Interviewer: The target is a FeS assembly SUF system protein from Bacteroidota: METDEDALAEVVIDKIKLVYDPEIPLNVYDLGLIYRVDINNYDVAITMTLTNPACPSGSEIAGAVKRVIEDIPGVRSTTVRVTFDPPYSPEMMSDAARLELGLL

The starting nanobody, numbered sequentially along its chain, is: QVQLQESGGGLVQAGGSLRLTCALSERTDSIISMGWFRQPPGKEREFVASLEWEGALKHYTDSVKGRFTISRDNAENTLYLQMNSLKTEDTAVYYCAAAEIPARDSLSAYDYWGQGTQVTVSS

Predicted starting complex, target first:
Amino acid sequence: METDEDALAEVVIDKIKLVYDPEIPLNVYDLGLIYRVDINNYDVAITMTLTNPACPSGSEIAGAVKRVIEDIPGVRSTTVRVTFDPPYSPEMMSDAARLELGLL
Amino acid sequence: QVQLQESGGGLVQAGGSLRLTCALSERTDSIISMGWFRQPPGKEREFVASLEWEGALKHYTDSVKGRFTISRDNAENTLYLQMNSLKTEDTAVYYCAAAEIPARDSLSAYDYWGQGTQVTVSS
């Protein structure tokens, strides 16, 4: 097991928490928008969704995720793919986020 | 449907270690996330850790971060929880859980549950 990749995954998560949804005042990680993180030899691939497929800010959010990950020392490349399969569900939020939004 | 079976629980002194195992007995193609939850005596079931079944994403509750490590072996259809530096407050029944969506700490996101394994940490 490569411990450097586990450490990189933790830093990637911390960086993603800096990116906020423009309509919902919570970061995209706590909203449950990050579906998958793949790390391969310091190449990072993010699969994510948006709370609303019609959101005009979607490309800006994905771009912000890419930028914060690219700032991590040692990251060679970052790709971000937006998907709506599966459809976003509030069950994907952290419990803390659901409580803050009044969904618990 | 997916069936989950925990093992590896027991009695251990504070400061000790245990490794919990969760075996998945059937179709795993639909499983996206897996996690460990626990129910301390007299308390509600609470989140411990989760991971992506096919990716790198892991999440831990704050009280176990740095002490517990969630991992998996997809070839053996097995989820693990390595518990180090155990404290008496870690005493609980530990449950393995599986979700067909990307899930983290929300109990309602997990559709499949094991029967639980008792962990008791004595001083």

Designer: All structures and outcomes here come from computed predictions of the interface, not from measurements.

Interviewer: What does Glu54→Phe do in the binder's CDR2?

Designer: The calculation sees little difference, so the parent stays. Either residue hydrogen-bonds to target Arg36 through its own backbone, which may explain why the side chain can change.

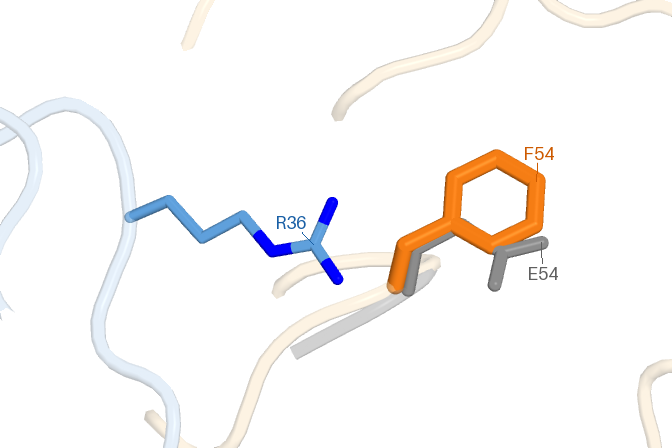
Glu54→Phe beside target Arg36, with the old side chain gray, the new one orange and target residues blue. These views use one predicted model apiece and draw its polar contacts as dashes; the description keeps to bonds found in a majority of the models.

Interviewer: And Arg104→Lys + Ser108→Asn in CDR3?

Designer: That variant is expected to be a weaker binder. Lys104 still rests against target Tyr29 but lacks arginine's hydrogen bonds to the backbone of target Tyr29 and Ile34. Asn108 drops serine's bond to target Arg98. Either loss could matter.

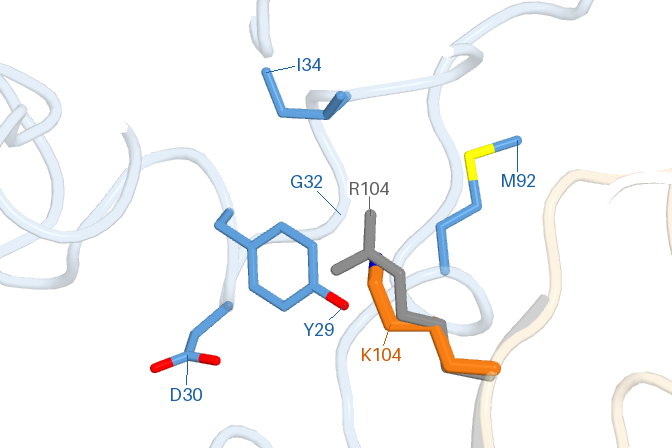
Arg104→Lys near target Tyr29 and Ile34.

Interviewer: What about Ser106→His + Ser108→Tyr in the same loop?

Designer: The calculation strongly disfavors it. In the parent, both serines hydrogen-bond to target Arg98, and Ser106 also to target Asp95. Bulky rings may not fit there, but the variant cannot be placed reliably, so its contacts are unknown.

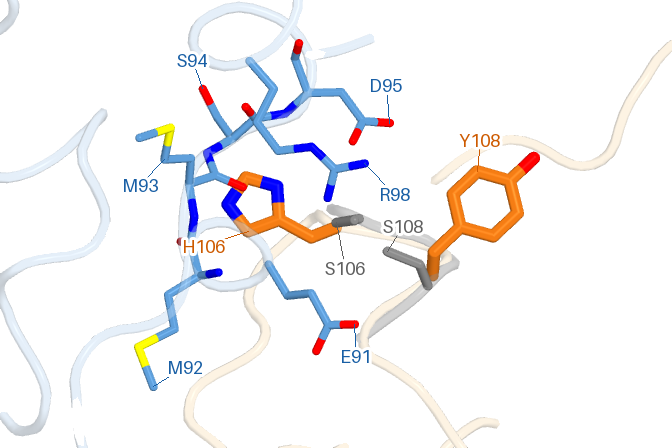
Ser106→His + Ser108→Tyr laid onto the parent's pose, near target Asp95 and Arg98.

Interviewer: How does Ile32→Ala fare in CDR1?

Designer: It is more likely to bind, by the model, and becomes the parent. Neither residue keeps a steady hold on the target. Elsewhere, binder Ala56 gains contact with target Glu5, and binder Leu57 with target Ala9, so the smaller side chain may help indirectly by letting CDR2 settle.

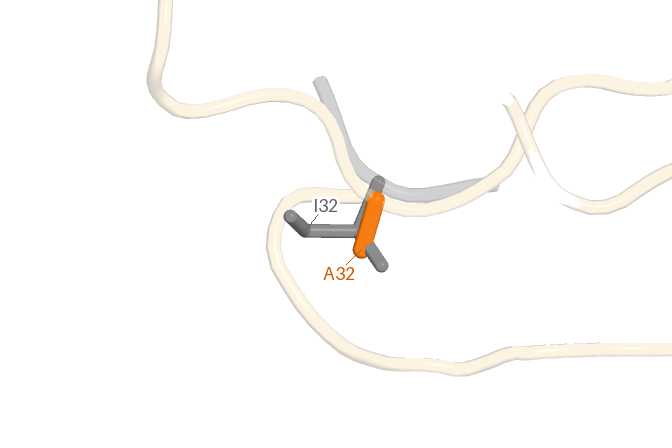
Ile32→Ala, with no target residue close enough to draw.

Interviewer: What follows from Pro102→Ile in CDR3?

Designer: A much weaker binder is expected. Proline lies against target Tyr35, and with isoleucine no dependable binding arrangement emerges. This parent may rely on proline's ring to restrain the loop.

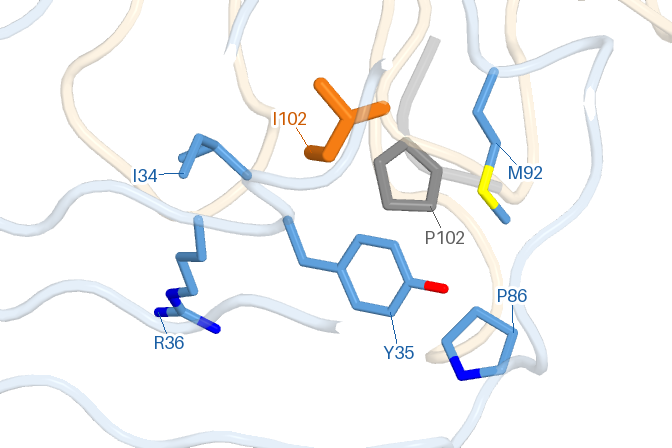
Pro102→Ile near target Tyr35 and Pro86.

Interviewer: And Gly55→Gln + Ser106→His, spanning CDR2 and CDR3?

Designer: Binding is far less likely, by the model, and the complex is uncertain. Gly55 only grazes the target strand from Arg36 to Asp38, while Ser106 hydrogen-bonds to target Arg98. Either site might lack room. Both variants with His106 fare poorly, but neither isolates it.

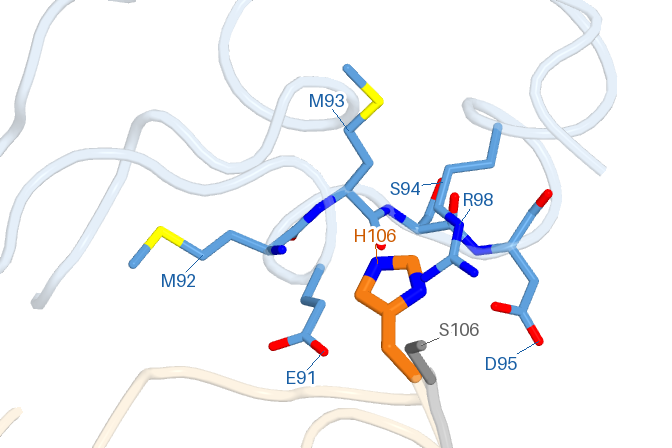
Ser106→His laid onto the parent's pose, near target Asp95 and Arg98.

Interviewer: What happens with Arg104→Gly + Ser108→Thr?

Designer: It is heavily disfavored by the calculation. Glycine gives up arginine's packing and backbone hydrogen bond with target Tyr29, while position 108 stays at the fringe. Binder Ser106 gains a bond to the backbone of target Glu91, but binder Glu52 and Glu54 lose their hold on the target's Arg36–Val37 stretch. The disturbance seems to spread to CDR2.

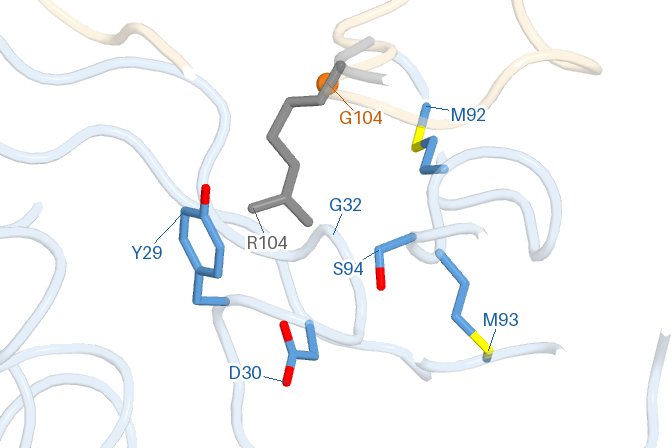
Arg104→Gly near target Tyr29 and Met92.

Interviewer: How about Leu57→Val + Ala109→Thr?

Designer: This is expected to be a stronger binder, and both mutations are carried forward. In CDR2, Val57 keeps the hydrophobic contacts with target Ile13 and Val37, though not Ala9. In CDR3, Thr109 sits against target Glu91, which alanine hardly reaches. Binder Glu54 loses its backbone bond to target Arg36. A snugger fit at either mutated site could explain the gain.

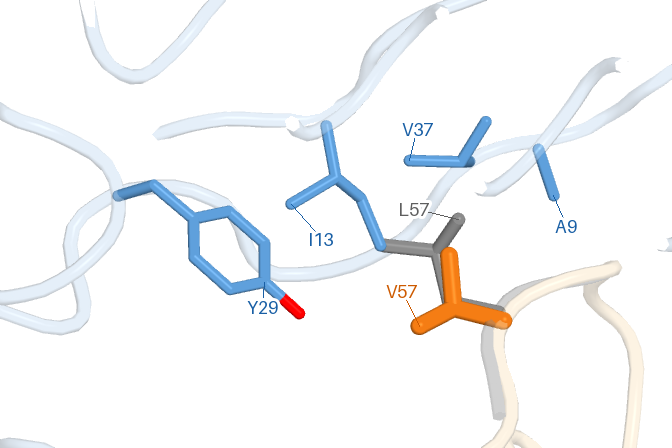
Leu57→Val near target Ala9, Ile13 and Val37.

Interviewer: What does Pro102→Ile do on this parent?

Designer: It is about as likely to bind, by the model, so proline stays. Proline touches target Tyr35 and Pro86, whereas isoleucine meets target Tyr29, Ile34 and Tyr35 and pairs its backbone with that of Tyr35. The binder shifts: its Asp29 and Ser30 backbones bond to target Arg36, Glu52 and Glu54 let go of that strand, and Glu52 bonds to target Tyr29. These gains may offset the losses. The same mutation can fare very differently on different parents.

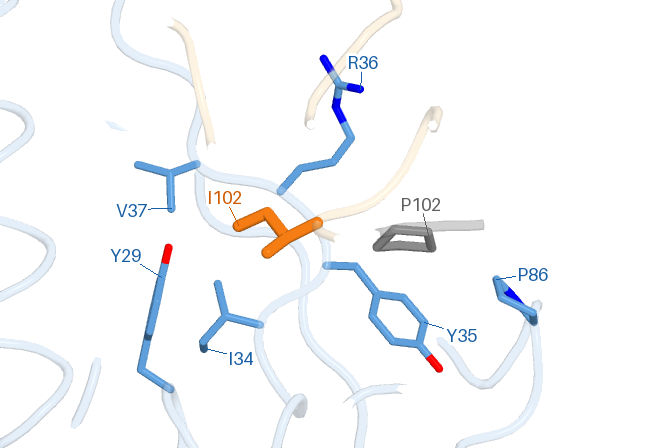
Pro102→Ile near target Tyr29, Ile34 and Tyr35.

Interviewer: And Ala56→Ile in CDR2?

Designer: The calculation disfavors it sharply. Alanine nestles against target Glu5 and Ile39 while its backbone hydrogen-bonds to that of target Val37. The variant has no trustworthy placement, perhaps because a larger, branched side chain pushes those backbones apart.

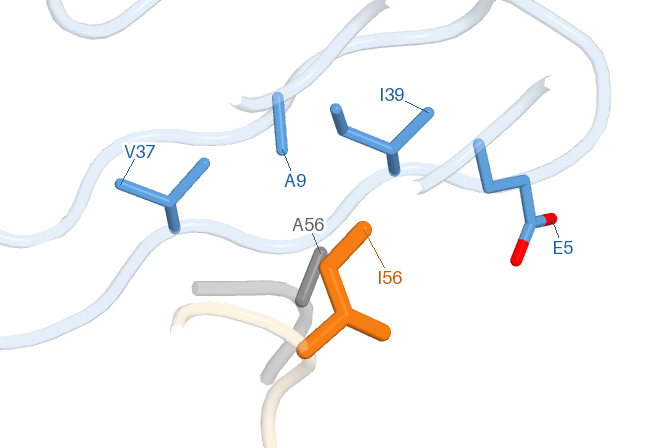
Ala56→Ile near target Glu5, Val37 and Ile39.

Interviewer: What about Glu52→Leu, also in CDR2?

Designer: It is far less likely to bind, by the model, which cannot settle on a complex. Glutamate lies along target Arg36 and hydrogen-bonds to the backbone of target Val37. Leucine's side chain can neither make that bond nor complement arginine's charge, a plausible cause.

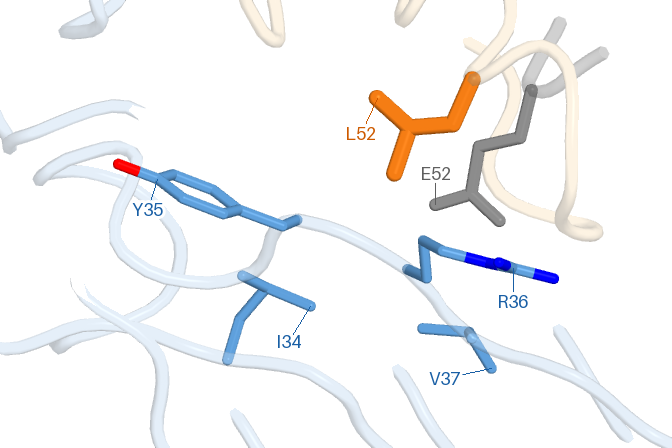
Glu52→Leu near target Arg36 and Val37.

Interviewer: How does Asp105→Lys in CDR3 come out?

Designer: It is expected to bind much more weakly. Aspartate only brushes target Ser94 and Asp95, while lysine packs against and hydrogen-bonds with target Glu91 and Met92. But the binder moves, losing the packing of its Glu54, Ala56 and Lys58 against target Arg36, Glu5 and Asp6, respectively, although Glu54 regains its backbone bond. The local gains appear to come at CDR2's expense.

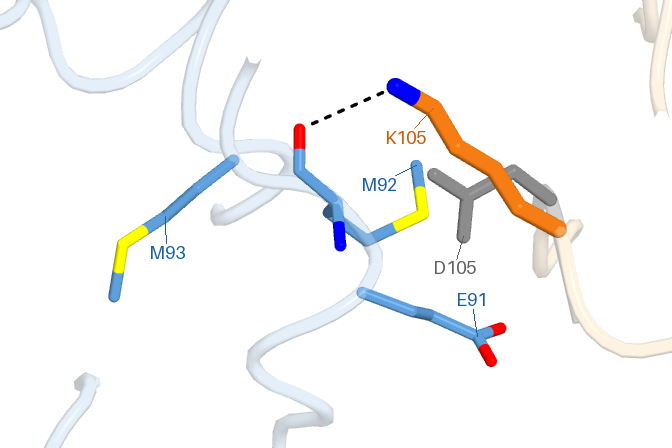
Asp105→Lys near target Glu91 and Met92, with the parent laid onto the new pose.

Interviewer: And Lys58→Ser + Asp105→Glu?

Designer: The pair is strongly disfavored by the calculation, with no reliable docking. Serine cannot keep the salt bridge from CDR2's Lys58 to target Asp6, and glutamate might bring negative charge closer to target Asp95. Their effects cannot be separated.

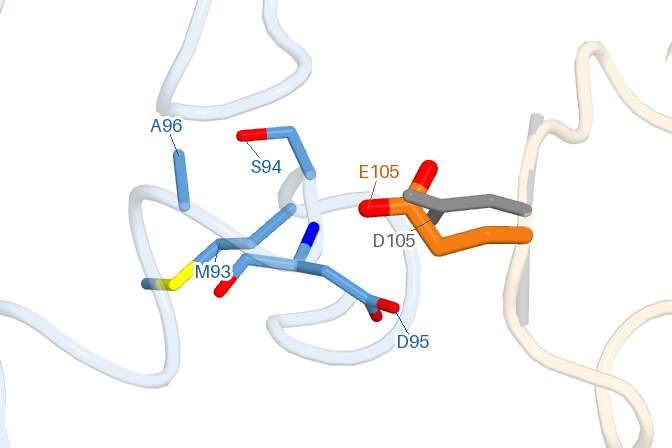
Asp105→Glu laid onto the parent's pose, near target Ser94 and Asp95.

Interviewer: What comes of Glu52→Tyr + Lys58→Asn?

Designer: By the model, binding becomes much less likely, and the new contacts are unresolved. Tyrosine may be too bulky for glutamate's place by target Arg36 and Val37, and neutral asparagine cannot form a salt bridge with target Asp6.

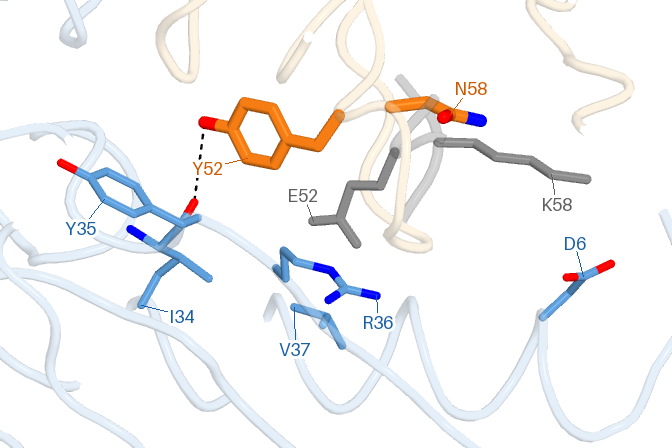
Glu52→Tyr + Lys58→Asn near target Asp6, Arg36 and Val37.

Interviewer: How about Asp29→Thr in CDR1?

Designer: Predicted binding is essentially unchanged, and the parent is kept. Neither residue makes lasting contact with the target. Binder Glu54 stops packing against target Arg36, apparently at little cost.

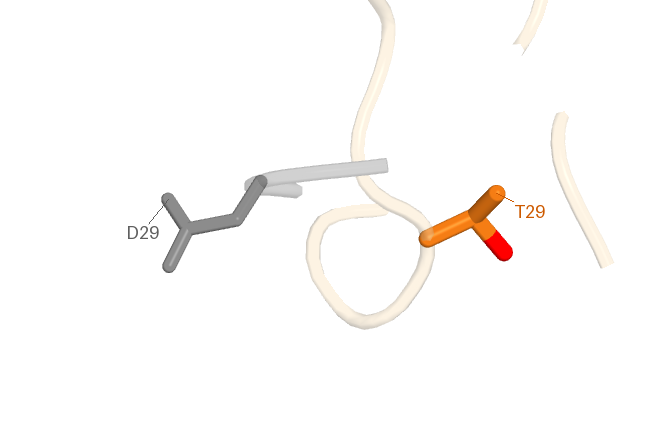
Asp29→Thr, with the parent laid onto the new pose and no target residue close enough to draw.

Interviewer: And Glu52→Arg + Glu54→Asn?

Designer: The expectation is a far weaker binder. Both glutamates lie against target Arg36 in the parent. The mutations remove their negative charges and add a positive one, so repulsion is plausible, though the variant's structure is too uncertain to show it.

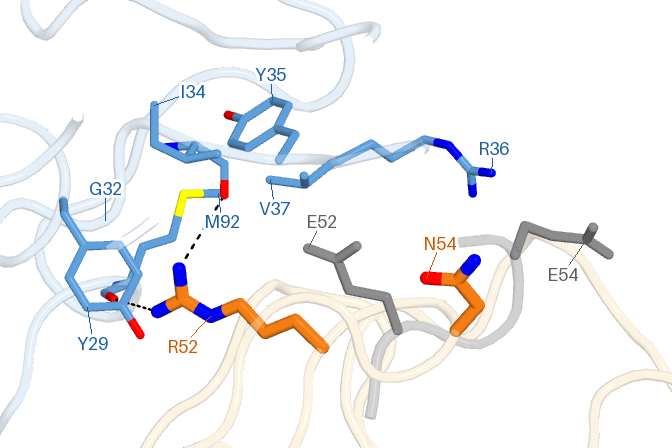
Glu52→Arg + Glu54→Asn near target Tyr35, Arg36 and Val37.

Interviewer: What does Glu52→Ile + Val57→Leu do?

Designer: The calculation disfavors it. Ile52 merely skims target Tyr35, giving up glutamate's contacts with target Arg36 and Val37. The restored Leu57 keeps target Ile13 and Val37 and adds Ile34. Binder Ser108 gains a bond to target Glu91, but binder Ala56, Lys58 and Arg104 lose some contact, and binder Lys65 nears the like-charged target Lys17. Position 52 is the likelier cause, given Glu52→Leu, but is not isolated here.

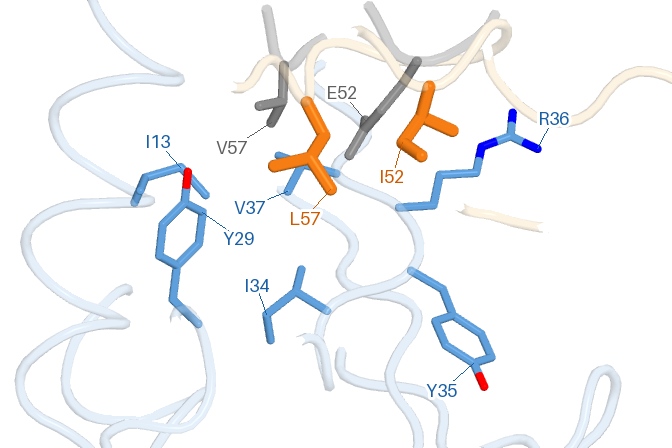
Glu52→Ile + Val57→Leu near target Ile13, Tyr35 and Val37.

Interviewer: Which design is best overall?

Designer: The one carrying Ile32→Ala + Leu57→Val + Ala109→Thr. By the model, it is far more likely to bind than the start, with moderate confidence in its interface. Its sequence is: QVQLQESGGGLVQAGGSLRLTCALSERTDSIASMGWFRQPPGKEREFVASLEWEGAVKHYTDSVKGRFTISRDNAENTLYLQMNSLKTEDTAVYYCAAAEIPARDSLSTYDYWGQGTQVTVSS

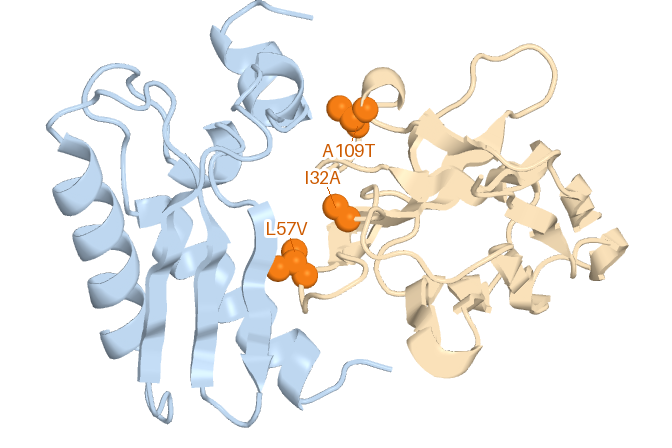
The final complex, with the target pale blue, the binder pale orange and side chains that differ from the start as orange spheres.

Interviewer: What does this target want from a binder?

Designer: The predictions favor a CDR2 fitted closely to the target strand from Tyr35 to Ile39. That means glutamate at 52 by target Arg36 and Val37, a small alanine at 56 for backbone pairing, a compact hydrophobic residue at 57 against target Ile13, and probably lysine at 58 facing target Asp6.

They also favor keeping binder His59 and Arg104 hydrogen-bonded to target Tyr29, nonpolar Ile101 and Pro102 against the target's Tyr35, Pro86 and Met92, and Thr109 against target Glu91, though most of these are not tested alone. Away from the interface, alanine is preferred to isoleucine at binder position 32, while positions 29 and 54 show some tolerance.

The predictions argue against replacing the binder's Glu52, enlarging Ala56 or putting lysine at 105 and, from paired mutations only, against removing Arg104 or adding bulk at 106. New CDR3 contacts seem to help little when they pull CDR2 away.